# Fitting a nanobody to a YpeB-like protein

How can a binder cover greasy side chains while accommodating the charges and backbone groups beside them? That problem arises on the peptidase YpeB-like protein from an unclassified Methylosinus, where the site mixes hydrophobic and charged residues across strands and helices.

Target sequence: MGAGDAFAVEERLRREDHDVARAALERGEILPLEKILARVRESVRGDVVGVELERDRGAWIYEIKIIGPGSAMIEARVDAQTGKIVRRGD

Starting nanobody: QVQLQESGGGLVQPGGSLRLSCAASGSISSDSPLGWYRQAPGKQRELVAAITGDGRTNYADSVKGRFTISRDNAKNTVYLQMNSLKPEDTAVYYCTAFDLGDLRQYWGQGTQVTVSS

Every structure and binding outcome here is computed, and nothing is measured. Numbering runs sequentially along each chain, without an antibody scheme. Residues belong to the binder unless marked as the target's. Each trial modifies the baseline, the best design so far.

## Trial 1

True or false: Thr52→Glu, Thr57→Leu and Asn58→Ser together change binding very little. False; predicted binding deteriorates sharply.

In the baseline's CDR2 loop, Thr52 rests against target Asp47 and Ile67, while Thr57 only grazes the surface. Asn58 meets target Ile67 and Met73 and hydrogen-bonds to the backbone of target Ser71. The variant cannot be placed reliably, so repulsion between Glu52 and target Asp47 is only a possibility.

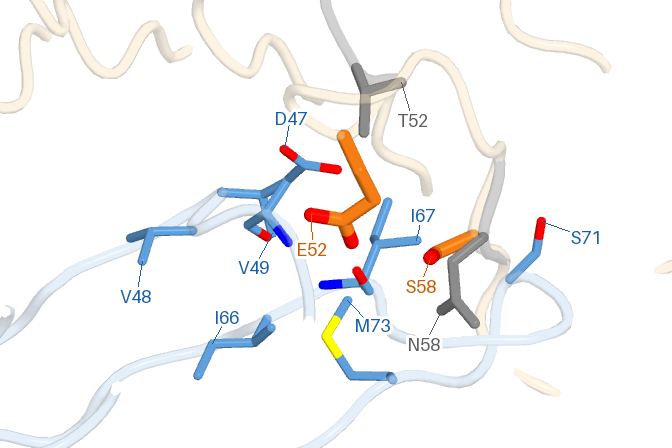
Thr52→Glu and Asn58→Ser overlaid on the baseline pose near target Asp47, Ile67 and Met73, with old side chains gray, new ones orange and target residues blue. These views use one predicted model apiece and draw its polar contacts as dashes; the text goes by what most predictions agree on, which may be fewer bonds.

## Trial 2

Do Phe98→Tyr and Leu103→Phe improve binding? No, predicted binding is worse.

In CDR3, Phe98 contacts target Leu33, Val48 and Val51, and Leu103 meets target Glu34 and Leu37. An added hydroxyl or extra bulk may suit this largely hydrophobic patch poorly, but no dependable pose emerges.

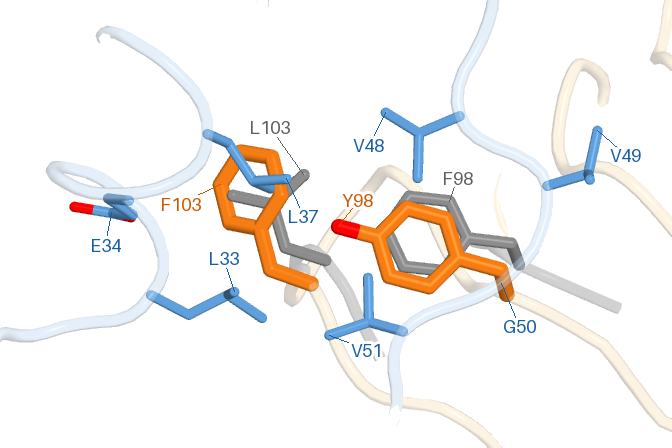
Phe98→Tyr and Leu103→Phe near target Leu33, Leu37, Val48 and Val51.

## Trial 3

Is Thr52→Lys with Gly101→Val worth pursuing? No, it is predicted to bind far worse.

Gly101 has no stable contact to lose. Lysine might seem a natural partner for target Asp47, yet the variant finds no convincing pose. Position 52 may dislike long, charged side chains of either sign.

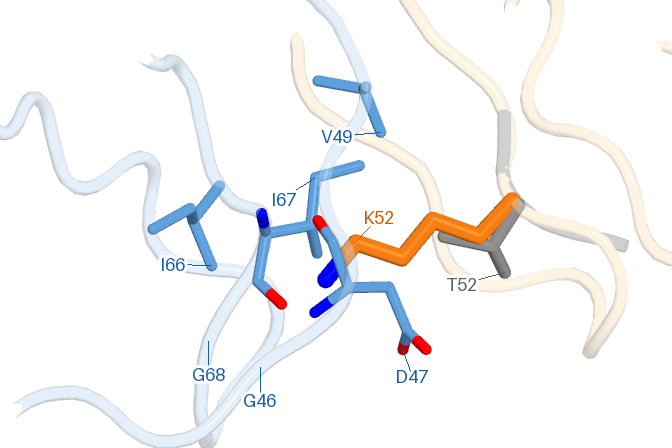
Thr52→Lys overlaid on the baseline pose near target Asp47 and Ile67.

## Trial 4

Does Arg104→Ile reduce affinity? No, predicted affinity increases, and this becomes the baseline.

Arg104 in CDR3 merely brushes target Asp5, whereas isoleucine settles against target His18 on a helix. The pose shifts, and Phe98 leaves target Leu33. Nonpolar packing against the histidine plausibly explains the gain.

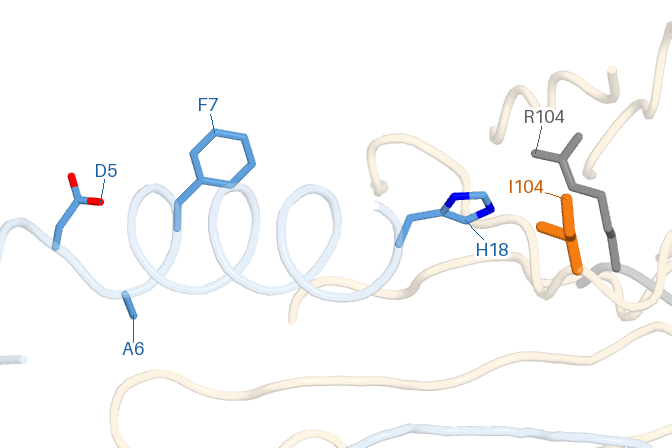
Arg104→Ile near target Asp5 and His18.

## Trial 5

Do Thr52→Ile, Thr57→Ala and Asn58→Ala loosen the binder's hold? No, the modelled hold becomes firmer, and all three join the baseline.

Ile52 touches target Asp47 but no longer Ile67, and position 57 stays peripheral. Ala58 retains target Ile67 and Met73. Hydrogen bonds from Asn58 and Arg56 to the target backbone disappear, but so does an unfavorable approach of Asp54 to target Asp47. That relief may help, though no replacement can be credited alone.

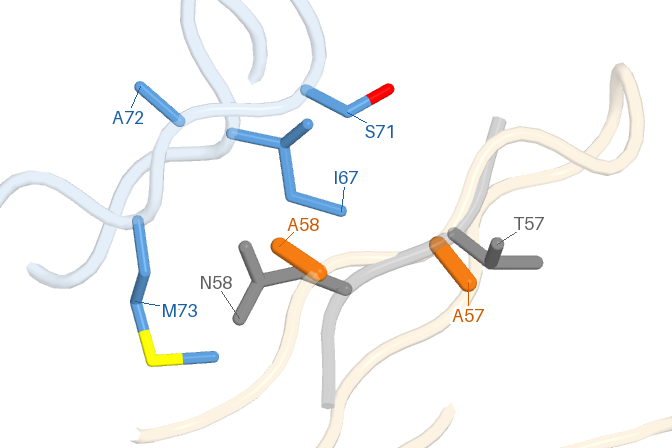
Asn58→Ala and Thr57→Ala near target Ile67, Ser71 and Met73.

## Trial 6

Does Ala58→Lys strengthen or weaken the complex? It greatly weakens the predicted complex.

Alanine fits against target Ile67 and Met73, while lysine yields no reliable pose. A long, charged side chain probably cannot be accommodated between these hydrophobic neighbors.

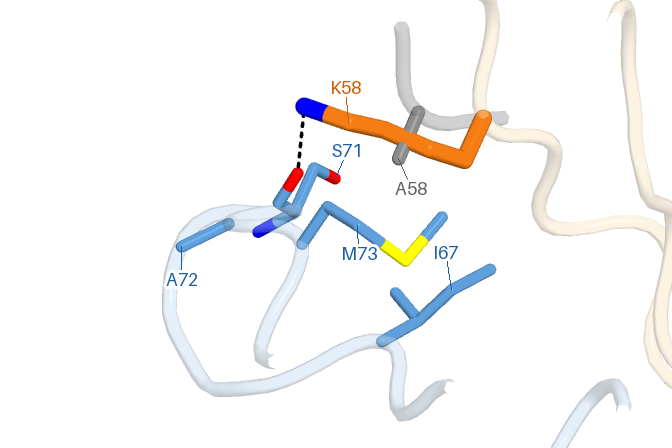
Ala58→Lys near target Ile67 and Met73.

## Trial 7

True or false: Tyr59→Ala, Phe98→Trp and Ile104→Thr hardly affect binding. False; computed binding falls steeply.

Position 59 skims target Met73 either way. Trp98 keeps target Val48, Val49 and Val51 and adds Leu37, but Thr104 loses target His18. That loss or tryptophan's bulk could be responsible.

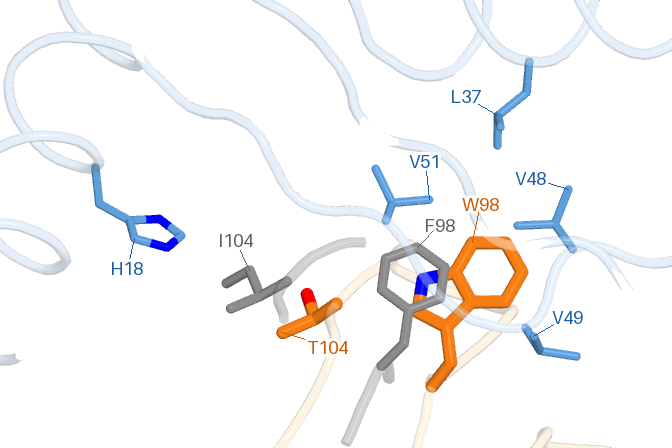
Phe98→Trp and Ile104→Thr near target His18, Leu37 and Val49.

## Trial 8

Do Gly53→Tyr and Asp54→Ser make a better binder? Yes, predicted binding goes up, and both enter the baseline.

Neither CDR2 position contacts the target steadily, before or after. Nearby Arg56, however, gains hydrogen bonds to the backbone of target Ile67 and Gly68, suggesting an indirect benefit through loop shape.

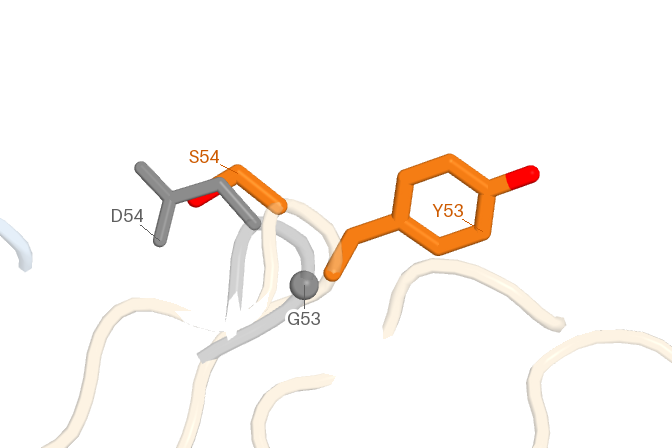
Gly53→Tyr and Asp54→Ser, with no target residue close enough to draw.

## Trial 9

Is the combination of Ala50→Met, Arg56→Ile and Phe98→Met worth pursuing? No, it is expected to bind worse.

Met50 keeps target Val49 and adds target Met73, but Met98 loses target Val48. Ile56 forfeits arginine's backbone hydrogen bonds and its salt bridge to target Asp47, and Tyr37 stops hydrogen-bonding to target Glu52. These losses probably outweigh the added packing.

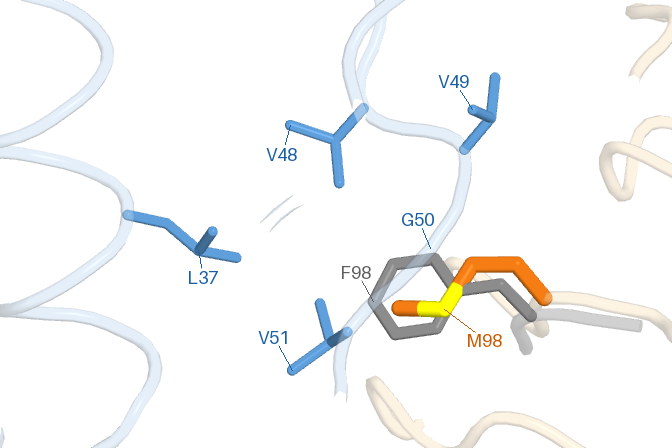
Phe98→Met near target Val48, Val49 and Val51.

## Trial 10

Do Gly101→Val and Asp102→Thr reduce affinity? No, predicted affinity seems steady, and the baseline stays.

Neither CDR3 position engages the target consistently in either form. Tolerance of Val101 here points toward Lys52 as the problem in trial 3.

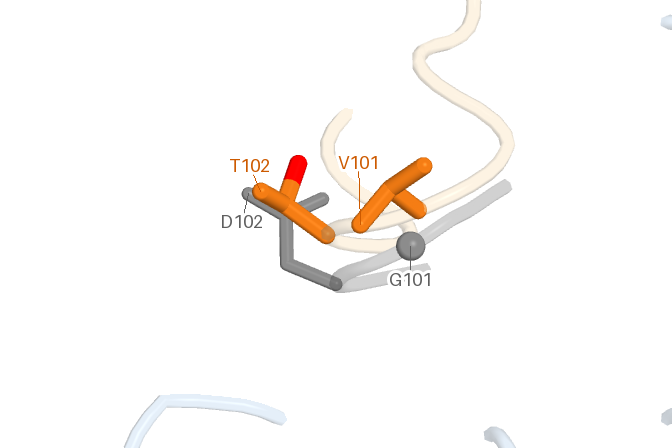
Gly101→Val and Asp102→Thr, with no target residue nearby.

## Trial 11

Does Ser32→Ala loosen the hold? No, the modelled hold is about the same, and serine stays.

Neither side chain at this CDR1 position makes a lasting contact. Framework Arg45 gains a salt bridge to target Asp17, without evident benefit.

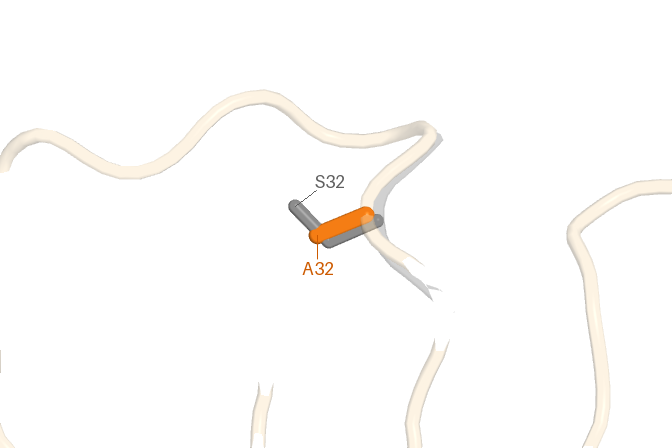
Ser32→Ala, with no target residue in range.

## Trial 12

Do Phe98→Val, Leu103→Phe and Ile104→Ala strengthen or weaken the complex? They are predicted to weaken it.

Phe98 spans target Val48 through Val51, whereas valine reaches only target Val49. Ala104 scarcely meets target His18, while Phe103 keeps leucine's partners, target Leu33, Glu34 and Leu37. Reduced coverage by the smaller residues is a likely cause.

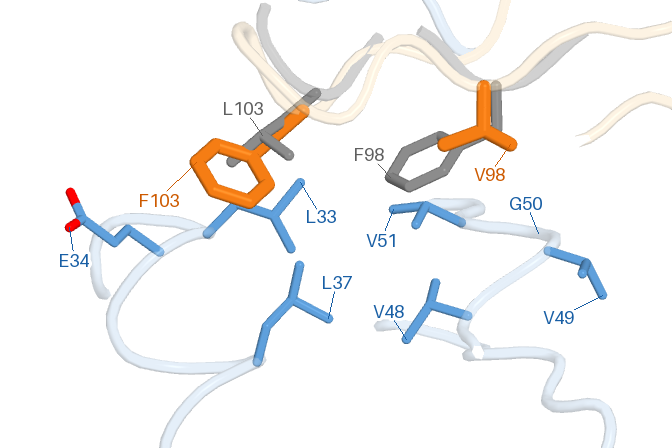
Phe98→Val and Leu103→Phe near target Leu33, Leu37 and Val49.

## Trial 13

True or false: Ser32→Ala with Asp102→Thr changes binding very little. True, by prediction, so the baseline stands.

Old and new residues alike lack persistent target contacts, consistent with their earlier neutral results.

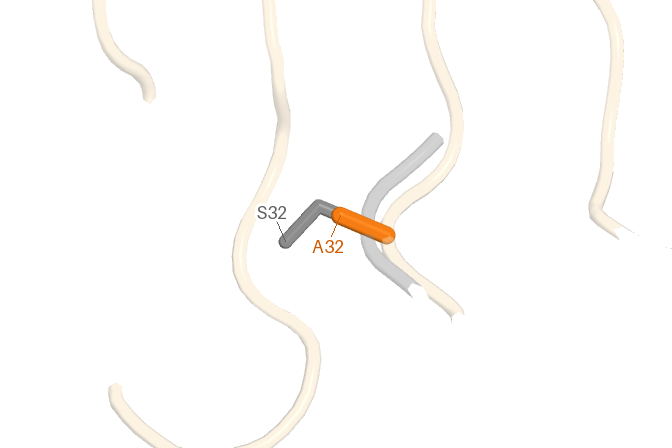
Ser32→Ala, with no target residue near enough to show.

## Trial 14

Do Pro33→Leu, Ala57→Glu and Ala58→Gly improve binding? No, predicted binding is much worse.

Pro33 in CDR1 lies against target Val49, and Ala57 is peripheral. Glycine removes the methyl group that Ala58 offers target Ile67 and Met73. Lost packing or altered loop shape could matter, but there is no trustworthy pose to distinguish them.

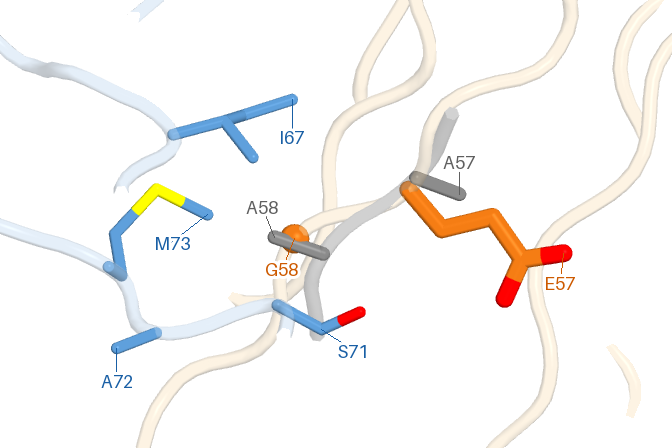
Ala58→Gly and Ala57→Glu near target Ile67, Ser71 and Met73.

## Trial 15

Is Pro33→Val with Leu103→Asp worth pursuing? No, its computed binding is far poorer.

Valine replaces the ring touching target Val49. Aspartate would bring negative charge beside target Leu33, Leu37 and acidic Glu34, a plausible mismatch, although the variant's placement is uncertain.

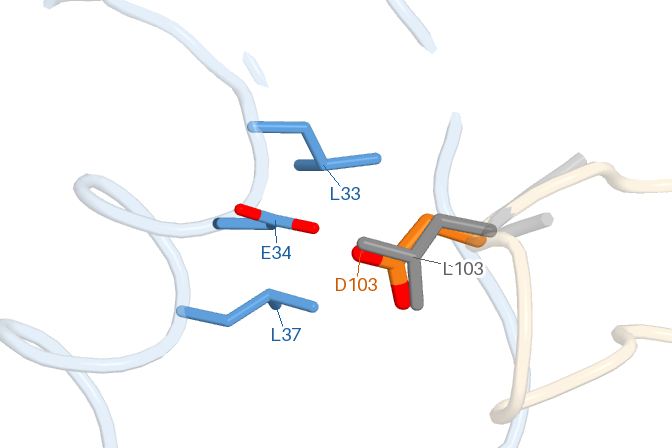
Leu103→Asp overlaid on the baseline pose near target Leu33, Glu34 and Leu37.

## Trial 16

Do Ala57→Thr and Ala58→Phe reduce affinity? Yes, predicted affinity drops greatly.

Thr57 remains marginal, and Phe58 still meets target Ile67 and Met73. Arg45 gains target Glu10 and Trp107 gains target Arg14. However, Tyr37 loses its hydrogen bond to target Glu52, Arg56 loses its bond to target Ile67, and Phe98 leaves target Val49. The new ring may wedge the interface out of alignment.

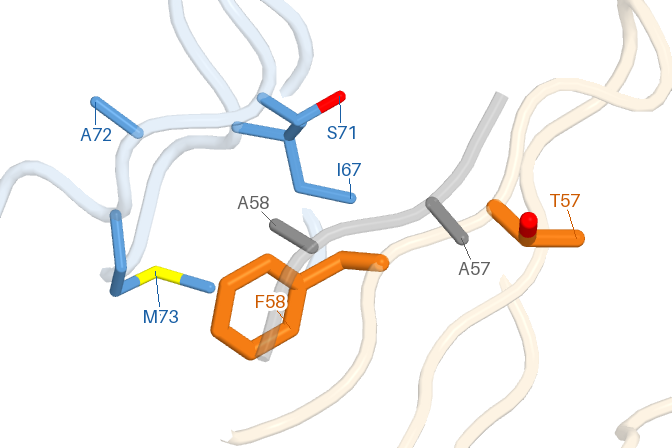
Ala58→Phe and Ala57→Thr near target Ile67, Ser71 and Met73.

## Trial 17

Do Pro33→Arg and Phe98→Ile loosen the hold? Yes, the modelled hold is reduced.

Arg33 keeps target Val49, adding a salt bridge to target Asp47 and a hydrogen bond to the backbone of target Val48. But Ile98 loses target Val48 and Val51, and the pose shifts, separating Leu103 from target Leu33 and Leu37, and Ile104 from target His18. The polar gains apparently cannot repay the lost packing.

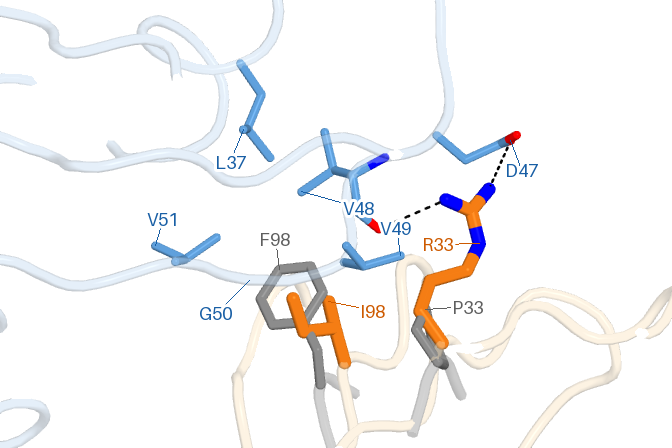
Phe98→Ile and Pro33→Arg near target Asp47, Val48, Val49 and Val51.

## What the target wants

The best design comes from trial 8 and is predicted to bind far better than the start, with a confidently modelled interface. It carries Thr52→Ile, Gly53→Tyr, Asp54→Ser, Thr57→Ala, Asn58→Ala and Arg104→Ile.

Final sequence: QVQLQESGGGLVQPGGSLRLSCAASGSISSDSPLGWYRQAPGKQRELVAAIIYSGRAAYADSVKGRFTISRDNAKNTVYLQMNSLKPEDTAVYYCTAFDLGDLIQYWGQGTQVTVSS

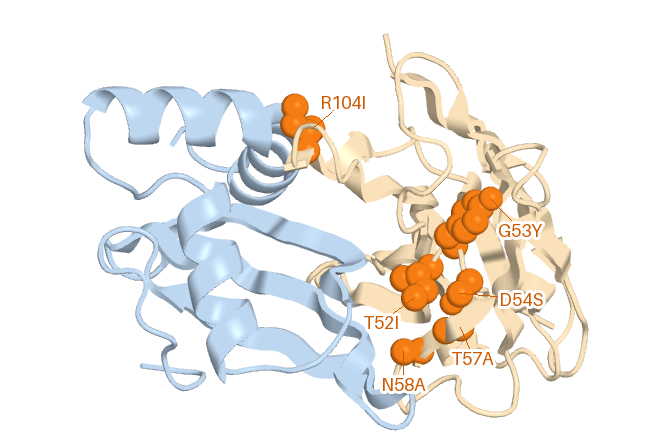
The final complex, with the target pale blue, the binder pale orange and side chains differing from the start as orange spheres.

The predictions favor hydrophobic side chains of closely matched size. On the target's strands, Phe98 covers target Val48 through Val51, supported by Pro33 and Ala50. Small Ala58 fits target Ile67 and Met73, Leu47 meets target Lys65 and Met73, and uncharged Ile52 adjoins target Asp47. Aliphatic Leu103 and Ile104 cover the target's helical residues.

The favored polar contacts link Arg56 to target Asp47 and nearby backbone, Tyr37 to target Glu52, and Gln105 to the backbone of target Val51.

The clearest predicted liability is lysine at binder position 58. Combined replacements also caution against a large ring there, charge at 52, acid at 54 or 103, smaller residues at 104, and replacing Pro33, Arg56 or Phe98. The replacements tried at 32, 101 and 102 appear to offer little.